Designing an antibody Fv against human BolA-like protein 2

The target was human BolA-like protein 2: MELSAEYLREKLQRDLEAEHVEVEDTTLNRCSCSFRVLVVSAKFEGKPLLQRHRLVNACLAEELPHIHAFEQKTLTPDQWARERQK

The starting design, numbered sequentially along each chain, was: VH: EVQLVQSGAEVKKPGESLKISCKGSGYSFTDSVMGWVRQMPGKGLEWMGDILVKELSAYYSEKFKVQVTISADKSISTAYLQWSSLKASDTAMYYCARDPGSYGFYYDYWGQGTLVTVSS VL: DIVMTQTPLSLSVTPGQPASISCRSSQSLQLSDTISLLHWYLQKPGQSPQLLIYEASKRFEGVPDRFSGSGSGTDFTLKISRVEAEDVGVYYCMQMNVDSTTFGQGTKVEIK

Predicted starting complex, target first:
């Protein structure tokens, strides 16, 4: 399995039915595979932040052990709309 | 070496407030999740809730969500479990437990426990 | 809510003999075909719980290889190939998912 930003983006978009997904490869060398993700999904509505992060972690459970550093931001569609007006 | 050191035993009366602590060391406290687990005398383990330390975001068991507050202070690597008004039924051993790595779904290391006794 | 049921609730074992503990959940604990969110803990007398097995079959660092876990879906088993005196205590299965964390009732293992 090859861990790429596009692979992660497609998986997150599919499995979380996300309205929007951004994946940034933050790796400076191949031995330290690292990513930052933004996921916008209606599945996050009504959920505390920890629960939203656990949804992402569950989606990527097989990939995360091979990722050195992983940062995530999980937004509802309403939160995303407000963030874009800034 | 990962260590979770909890505050000492407490003897309280009904109606009093209490805040117990769990200090983590030997790992990135801010990048972890800390859980709290209750064990009533002679009984099994009950999950109370967890806190995502980086965001200070707590998530509670329905049973406990109005009874306790879970918080943390990143600057001293310490998580807290807090009651505003203790009841005799709160008498129990309380454990903190670390969810390992950034994204695990289990507790790997546990504190030594804090015995809380609430009696009139 | 997920219910976790352990059997037996108590087990008396001759030293050197095998022991087997069952954990059944009311819902599937599969996160994927290969990942089960089912974990096993041991609480020795007077001590805090310690992790033995995570994700059904993965042995935690420092845990002797006489401990093994198996199962998937709703049925899981912890096995101790040869029970030693230091293995006495209460064994708990635990599930943790996005919504909740639930422990089984515990299985007390003692030496007879």
């Amino acid at each position: 399995m090859e861990l790429s930003a596009e692979y992660l983006r497609e998986k997150l978009q599919r499995d979380l039915e996300a309205e929007h997904v951004e994946v940034e490869d933050t790796t400076l060398n191949r031995c330290s595979c690292s990513f930052r993700v933004l996921v916008v999904s209606a599945k996050f509505e009504g959920k505390p932040l920890l629960q939203r992060h656990r949804l992402v972690n569950a989606c990527l459970a097989e990939e995360l052990p091979h990722i050195h550093a992983f940062e995530q931001k999980t937004l509802t569609p309403d939160q995303w709309a407000r963030e874009r007006q800034k | 070496e990962v260590q979770l050191v909890q505050s000492g035993a407490e003897v309280k009366k009904p109606g009093e407030s209490l805040k117990i602590s769990c200090k983590g060391s030997g790992y990135s406290f801010t990048d972890s999740v800390m859980g709290w687990v209750r064990q009533m005398p002679g009984k099994g383990l009950e999950w109370m809730g967890d806190i995502l330390v980086k965001e200070l975001s707590a998530y509670y068991s329905e049973k406990f969500k109005v009874q306790v507050t879970i918080s943390a202070d990143k600057s001293i690597s310490t998580a807290y479990l807090q009651w505003s008004s203790l009841k005799a039924s709160d008498t129990a051993m309380y454990y903190c437990a670390r969810d390992p790595g950034s994204y695990g779904f289990y507790y790997d290391y546990w504190g030594q426990g804090t015995l809380v006794t609430v009696s009139s | 809510d997920i219910v976790m049921t352990q059997t037996p609730l108590s087990l008396s074992v001759t030293p050197g003999q095998p022991a087997s503990i069952s954990c059944r959940s009311s819902q599937s604990l599969q996160l994927s075909d290969t990942i089960s969110l089912l974990h096993w803990y041991l609480q020795k007398p007077g001590q805090s719980p310690q992790l033995l097995i995570y994700e059904a079959s993965k042995r935690f660092e420092g845990v002797p290889d006489r401990f093994s876990g198996s199962g998937s879906g709703t049925d899981f088993t912890l096995k101790i190939s040869r029970v030693e005196a230091e293995d006495v205590g209460v064994y708990y299965c635990m599930q943790m998912n996005v919504d909740s964390t639930t422990f089984g009732q515990g299985t007390k293992v003692e030496i007879k």

All structures and outcomes here are computed predictions, and none has been tested experimentally.

Round 1 tried VH Val33→Asp + VH Phe105→Ser. The valine rested on the target's Leu50, and the phenylalanine, in CDR-H3, lay across its helical residues Arg54, Asn57 and Ala58. Following these mutations, the complex was predicted to be far less stable than with the starting design. No reliable pose emerged, plausibly because two hydrophobic contacts had been traded for small polar groups.

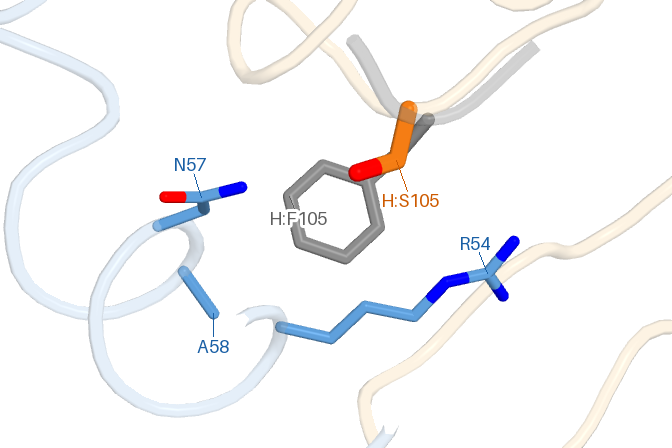
VH Phe105→Ser, with the old side chain gray, the new one orange, and target Arg54, Asn57 and Ala58 blue. Here and below, any dashes link polar atoms that lie close in one sampled model; only those that persist from model to model count as bonds in the text.

Round 2 made VH Phe105→Tyr + VL Thr34→Lys, changing the same ring and a CDR-L1 threonine hydrogen-bonded to target Glu62. With these in the binder, predicted affinity fell sharply. The antibody could not be placed with confidence. Burying the tyrosine hydroxyl or replacing a short hydrogen-bond donor with a long lysine could each have been costly.

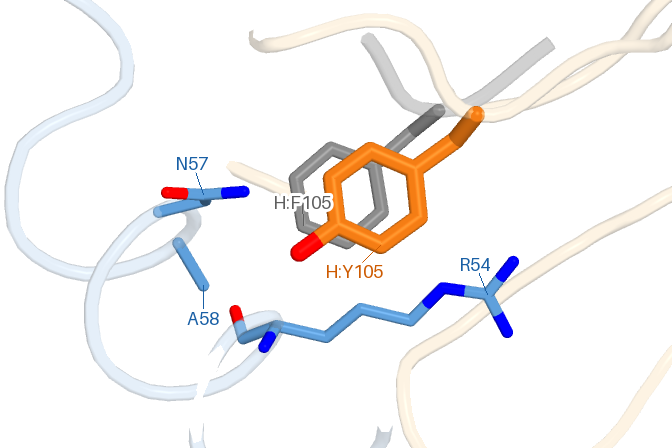
VH Phe105→Tyr beside target Arg54, Asn57 and Ala58.

Round 3 paired VH Tyr103→Val + VL Asp99→Asn. The tyrosine leaned on target Leu64, and the aspartate hydrogen-bonded to target Gln51. The takeaway was that modelled binding deteriorated badly. The resulting pose was uncertain, though a short, branched valine may not reach the surface that the ring had covered.

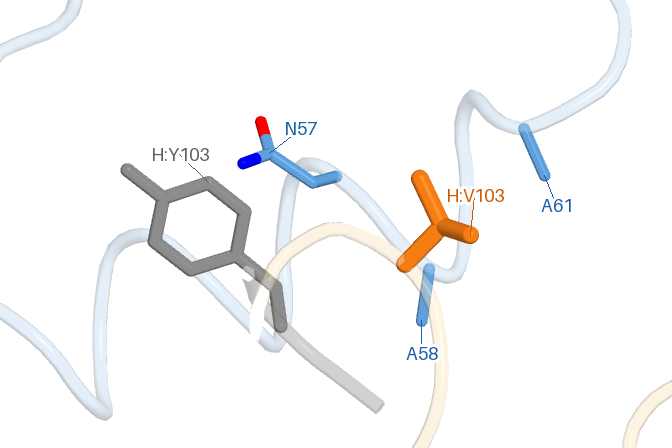
VH Tyr103→Val near target Asn57, Ala58 and Ala61, with the old binder laid onto the new pose.

Round 4 changed CDR-L3 with VL Asn97→Asp + VL Val98→Gln. The asparagine only grazed target Arg54, while the valine nestled against target Gln51, Arg54 and Leu55. The computed complex came out much less stable, with no dependable pose. Any attraction between the new aspartate and the arginine may have been outweighed by putting a polar amide at a packing site.

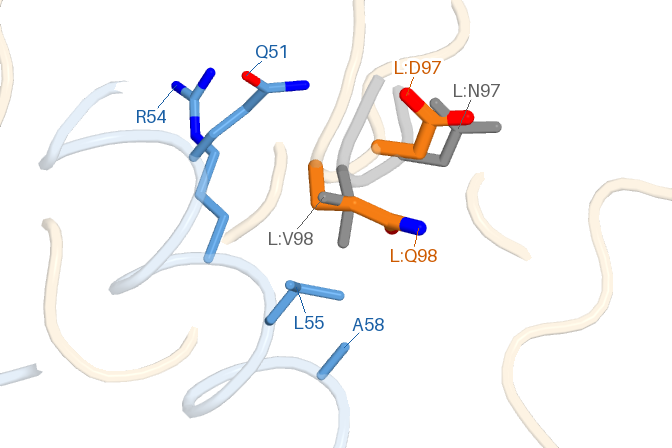
VL Asn97→Asp + VL Val98→Gln with target Gln51, Arg54, Leu55 and Ala58.

Round 5 introduced VH Ser57→Met + VH Tyr103→His, at positions touching target Leu49 and Leu64 respectively. Predicted affinity fell. The methionine still met Leu49, and the histidine hydrogen-bonded to the Leu64 backbone and touched target Pro65. Among other shifts, VL Asp99 gained a salt bridge to target Lys47, but VH Tyr59 left target Leu50, and CDR-L1 lost contacts with target Ala61 and Glu62. Those losses may have outweighed the gains.

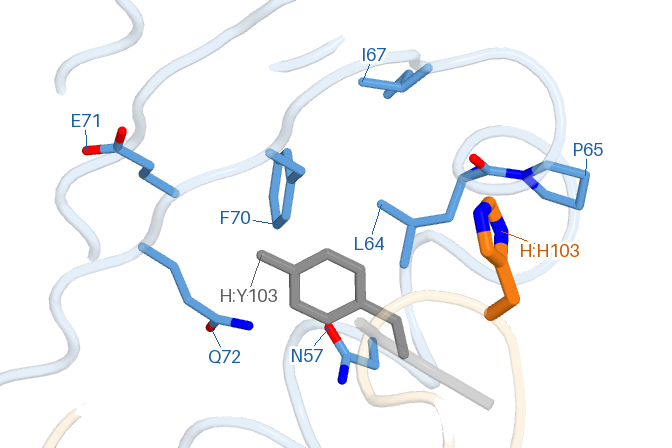
VH Tyr103→His among target residues including Asn57, Leu64, Pro65 and Ile67.

Round 6 tried VH Ser57→Val + VL Val98→Phe, replacing the serine against target Leu49 and the valine against target Gln51, Arg54 and Leu55. The upshot was far poorer predicted binding. No trustworthy pose was available to explain it, although both mutations added bulk where smaller residues had already made contact.

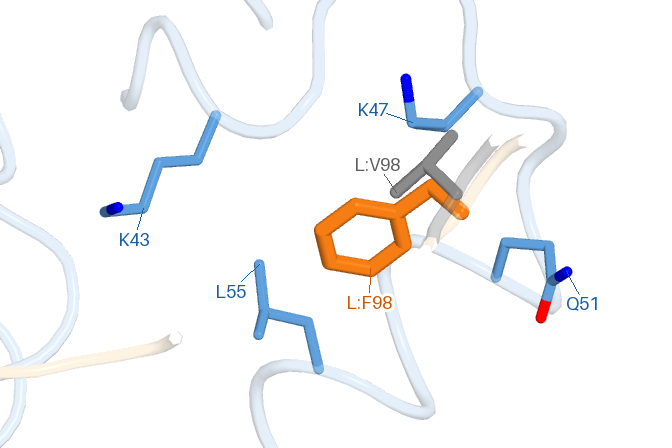
VL Val98→Phe near target Lys43, Lys47, Gln51 and Leu55, with the old binder superposed on the new pose.

Round 7 made VL Leu31→Phe + VL Asp99→Glu. The leucine covered target Ala58 and Ala61, and the aspartate bonded to target Gln51. After these changes, the modelled complex was far less stable and its arrangement unclear. Each mutation kept the general chemistry but enlarged the side chain, suggesting that shape mattered at one or both sites.

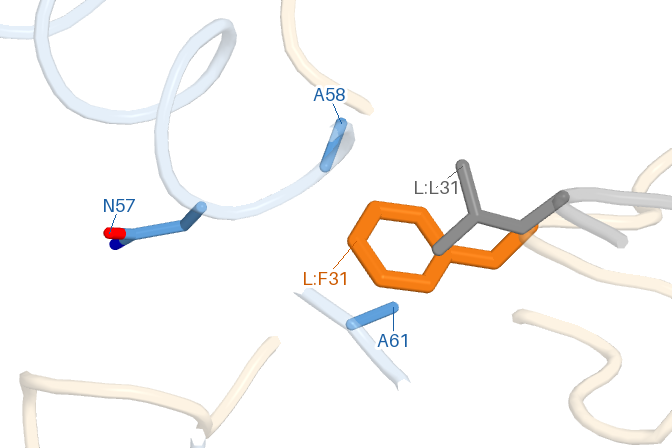
VL Leu31→Phe beside target Asn57, Ala58 and Ala61.

Round 8 combined VH Val33→Met + VL Thr34→Tyr, altering a contact with target Leu50 and a hydrogen bond to target Glu62. Once these went in, computed affinity dropped steeply. No convincing pose remained, so crowding by the larger side chains was only a guess at the cause.

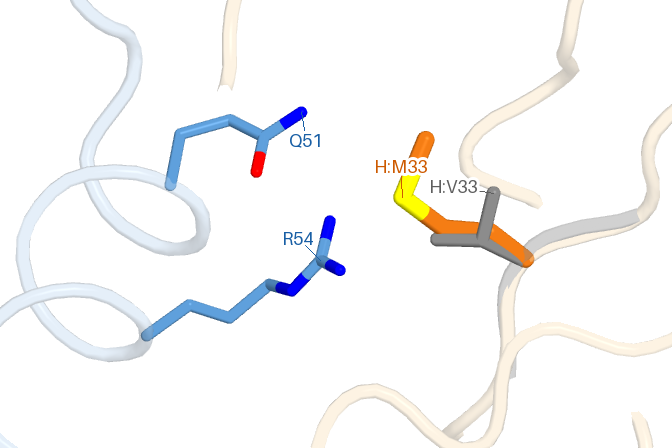
VH Val33→Met near target Gln51 and Arg54, with the old binder overlaid on the new pose.

Round 9 brought VH Ser102→Pro + VL Asp99→Asn. The serine brushed target Asn57, and the aspartate bonded to target Gln51. On balance, predicted binding deteriorated. The proline's backbone hydrogen-bonded to Asn57, the new asparagine kept the Gln51 bond, and VH gained bonds to the target backbone. However, VH Phe105 left target Ala58, and VL Thr34 and Ile35 let go of target Glu62, perhaps the greater cost. That a pose survived with VL Asn99 hinted that VH Val103 had been the more disruptive change in round 3.

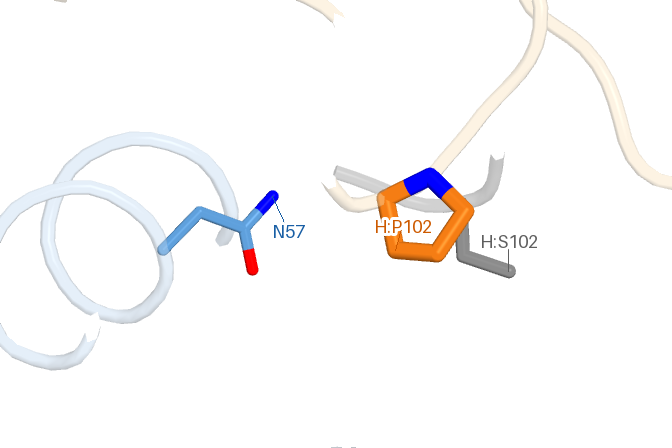
VH Ser102→Pro beside target Asn57.

Round 10 tried VL Asp33→Lys + VL Thr34→Asn. The aspartate had no steady partner, while the threonine bonded to target Glu62. Following this pair, the complex was predicted to be slightly more stable, and it became the best design so far. Both new residues only skimmed Glu62. Replacing a negative charge with a positive one near that glutamate may have compensated for the lost hydrogen bond.

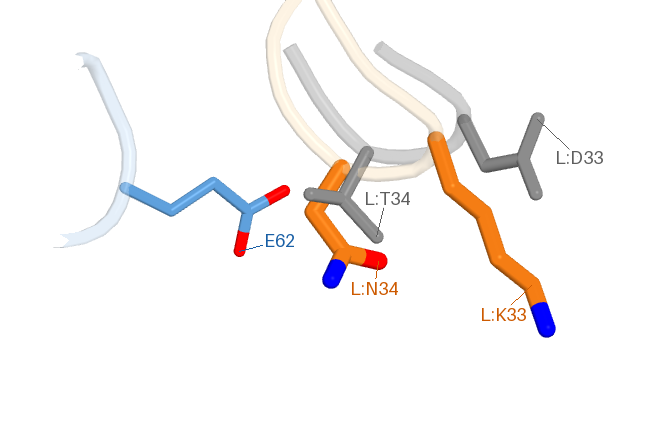
VL Asp33→Lys + VL Thr34→Asn beside target Glu62.

Round 11 added VH Tyr59→Ser + VL Val98→Asn to that design. The tyrosine, in CDR-H2, spanned target Pro48, Leu50 and Gln51 and hydrogen-bonded to the last, while the valine met target Gln51, Arg54 and Leu55. With both installed, predicted affinity fell a long way. There was no credible pose, probably because nonpolar packing had been stripped from both sides of Gln51.

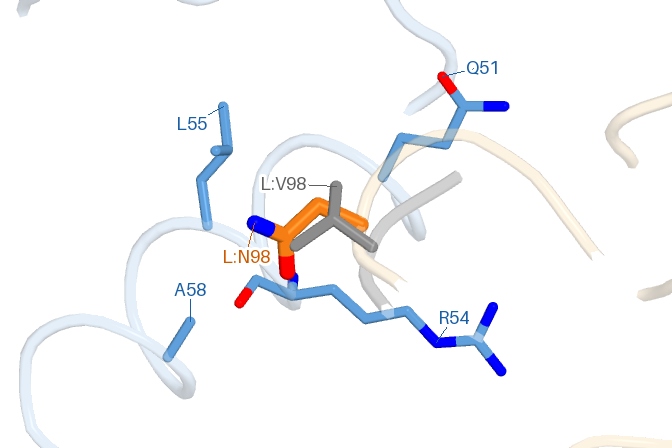
VL Val98→Asn with target Gln51, Arg54, Leu55 and Ala58.

Round 12 made VH Phe105→Asp + VL Asn34→His. The ring covered target Arg54, Asn57 and Ala58, and the asparagine just reached target Glu62. The verdict was much weaker modelled binding, with no settled pose. As in round 1, losing the aromatic face was a likely cause, though it was not tested alone.

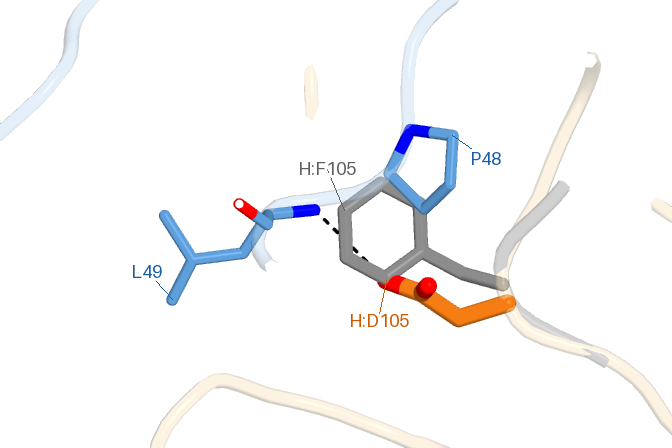
VH Phe105→Asp near target Pro48 and Leu49, with the old binder laid onto the new pose.

Round 13 paired VH Ser102→Leu + VL Val98→Tyr. The serine lightly touched target Asn57 and Leu64, and the valine sat against target Gln51, Arg54 and Leu55. The resulting complex was computed to be less stable. The leucine's backbone bonded to Asn57, and the tyrosine kept Arg54 and Leu55 but not Gln51. Despite some new packing elsewhere, VH Tyr59, VH Phe105 and VL Ile35 all lost contacts, suggesting that a ring could fit here but unsettled the interface.

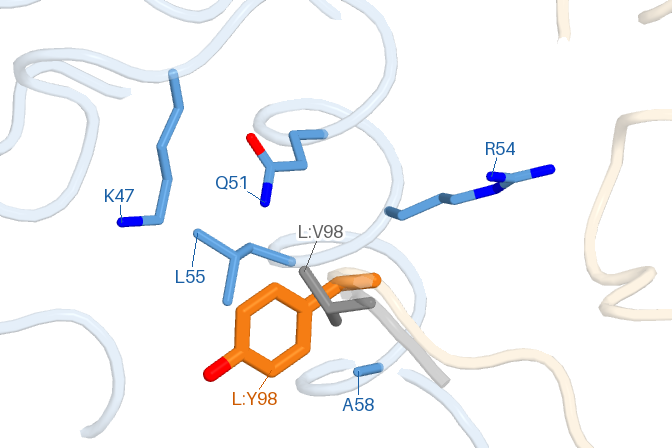
VL Val98→Tyr with target Lys47, Gln51, Arg54, Leu55 and Ala58.

Round 14 tried VH Phe105→Trp + VL Thr101→Val. The phenylalanine lay on target Arg54, Asn57 and Ala58, while the threonine made no lasting contact. With these in the binder, predicted affinity rose, and both were carried forward. The tryptophan covered the same residues, the valine stayed unengaged, and VH Asp50 gained packing against target Leu50. The broader indole plausibly covered the helix better, though an indirect contribution from the valine could not be excluded.

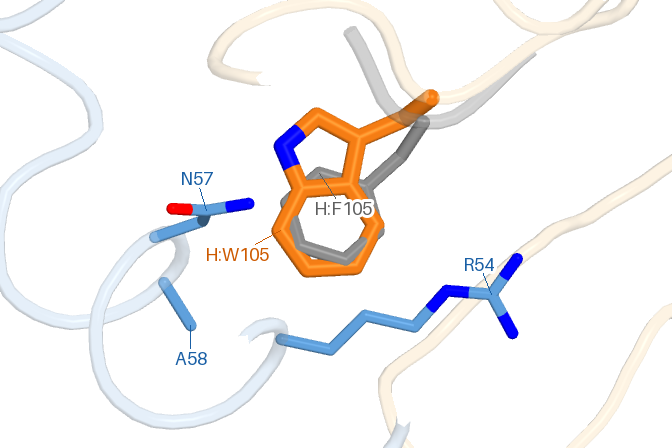
VH Phe105→Trp beside target Arg54, Asn57 and Ala58.

Round 15 introduced VH Asp99→Leu + VH Ser102→Pro. This aspartate formed a salt bridge with target Arg54, and the serine's backbone now bonded to target Asn57. The takeaway was slightly better predicted binding, making this the best design so far. The new residues only grazed those partners, so the contacts did not readily explain the gain. VH Tyr103 did pick up Asn57, and VH Asp50 still paired with Arg54, perhaps making the other acid dispensable.

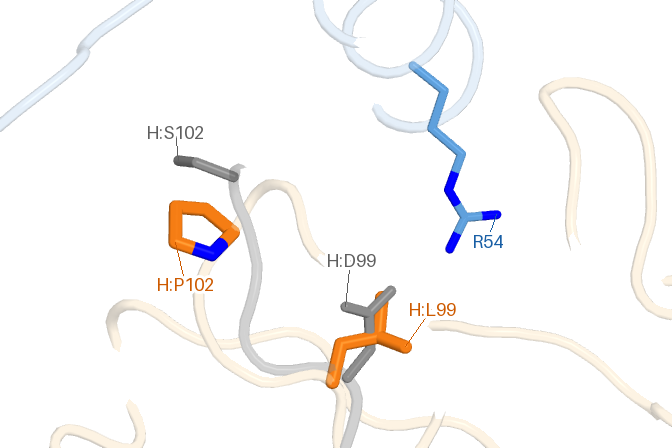
VH Asp99→Leu + VH Ser102→Pro near target Arg54, with the old binder superposed on the new pose.

Round 16 combined VH Tyr103→His + VL Asn34→Ser. The tyrosine rested on target Asn57 and Leu64, and the asparagine brushed target Glu62. Following these mutations, the modelled complex was a little more stable, and both were kept. The histidine held the same contacts, while the serine restored a hydrogen bond to Glu62. That bond was a plausible source of the gain, since the histidine had also appeared in the weaker design of round 5.

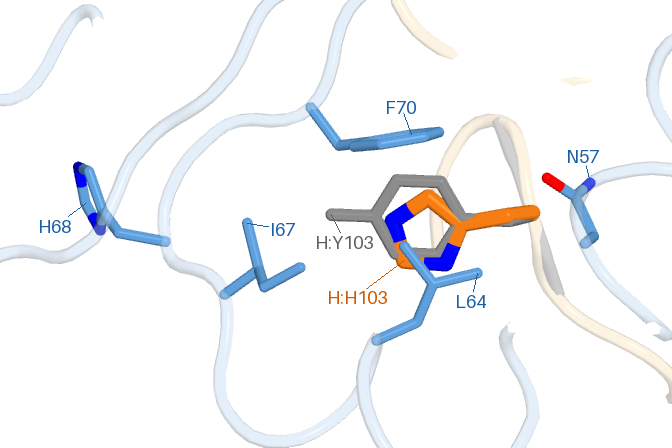
VH Tyr103→His with target Asn57, Leu64, Ile67, His68 and Phe70.

Round 17 made VH Trp105→Phe + VL Gln30→Arg. The tryptophan covered target Arg54, Asn57 and Ala58, and the glutamine had no regular partner. When these went in, computed affinity fell. The phenylalanine met the same residues and the arginine found no steady contact. Added contacts elsewhere with target Asn57 and Glu62 did not compensate, possibly because the smaller ring buried less surface.

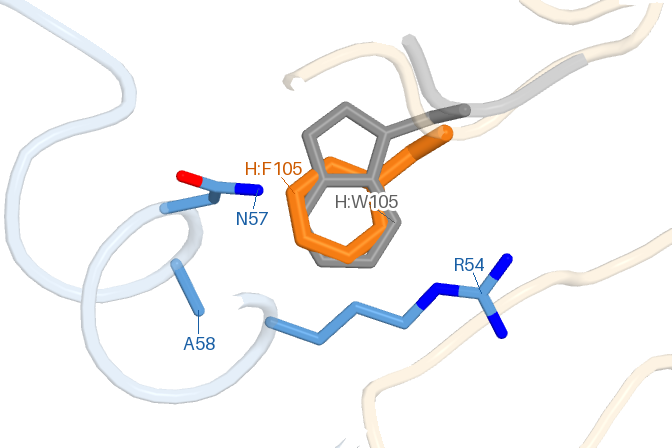
VH Trp105→Phe beside target Arg54, Asn57 and Ala58.

Round 18 tried VH His103→Tyr + VH Trp105→Phe, changing the ring on target Asn57 and Leu64 and the ring on target Arg54, Asn57 and Ala58. The upshot was that predicted binding deteriorated. Both replacements kept those partners, and VH Pro102 and VL Ile35 gained contacts. With rounds 14 and 17, this pointed to a preference for tryptophan, although that position was never changed alone.

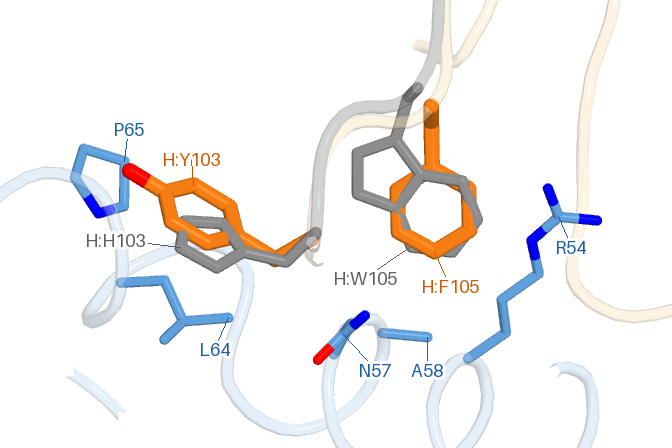
VH His103→Tyr + VH Trp105→Phe with target Arg54, Asn57, Ala58, Leu64 and Pro65.

The best design overall came from round 16 and was predicted to bind far better than the start, with a confidently modelled interface. It carried VH Asp99→Leu + Ser102→Pro + Tyr103→His + Phe105→Trp and VL Asp33→Lys + Thr34→Ser + Thr101→Val.

Its sequence was: VH: EVQLVQSGAEVKKPGESLKISCKGSGYSFTDSVMGWVRQMPGKGLEWMGDILVKELSAYYSEKFKVQVTISADKSISTAYLQWSSLKASDTAMYYCARLPGPHGWYYDYWGQGTLVTVSS VL: DIVMTQTPLSLSVTPGQPASISCRSSQSLQLSKSISLLHWYLQKPGQSPQLLIYEASKRFEGVPDRFSGSGSGTDFTLKISRVEAEDVGVYYCMQMNVDSVTFGQGTKVEIK

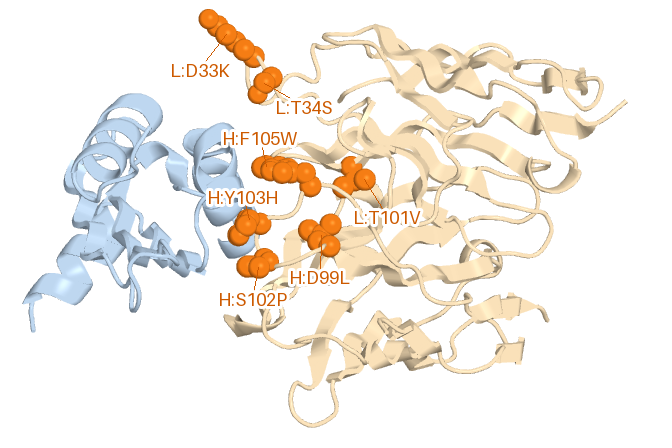
The final complex, with the target pale blue, the binder pale orange, and side chains that differ from the start as orange spheres.

Taken together, the predictions favored a broad aromatic, best of all tryptophan, at VH 105 over target Arg54, Asn57 and Ala58, and a histidine or tyrosine at VH 103 against target Leu64. The favored designs kept VH Val33, Leu52, Glu55, Ser57 and Tyr59 around the target's hydrophobic Pro48, Leu49 and Leu50, along with a salt bridge from VH Asp50 to target Arg54, though VH 50, 52 and 55 were never varied. In VL, they had aliphatic Leu31 and Ile35 on the target's helical alanines, compact Val98 against target Arg54 and Leu55, and Asp99 bonded to target Gln51. Target Glu62 appeared best served by short hydroxyl side chains at VL 32 and 34, with lysine rather than an acid between them.

Because mutations always came in pairs, the warnings are inferences. The predictions disfavored small polar residues or tyrosine at VH 105, removing the rings at VH 59 or 103, amides or aromatics at VL 98, and extra bulk at VH 33, VH 57, VL 31 or VL 34. They also suggested that new hydrogen bonds were a poor trade when established contacts slipped elsewhere.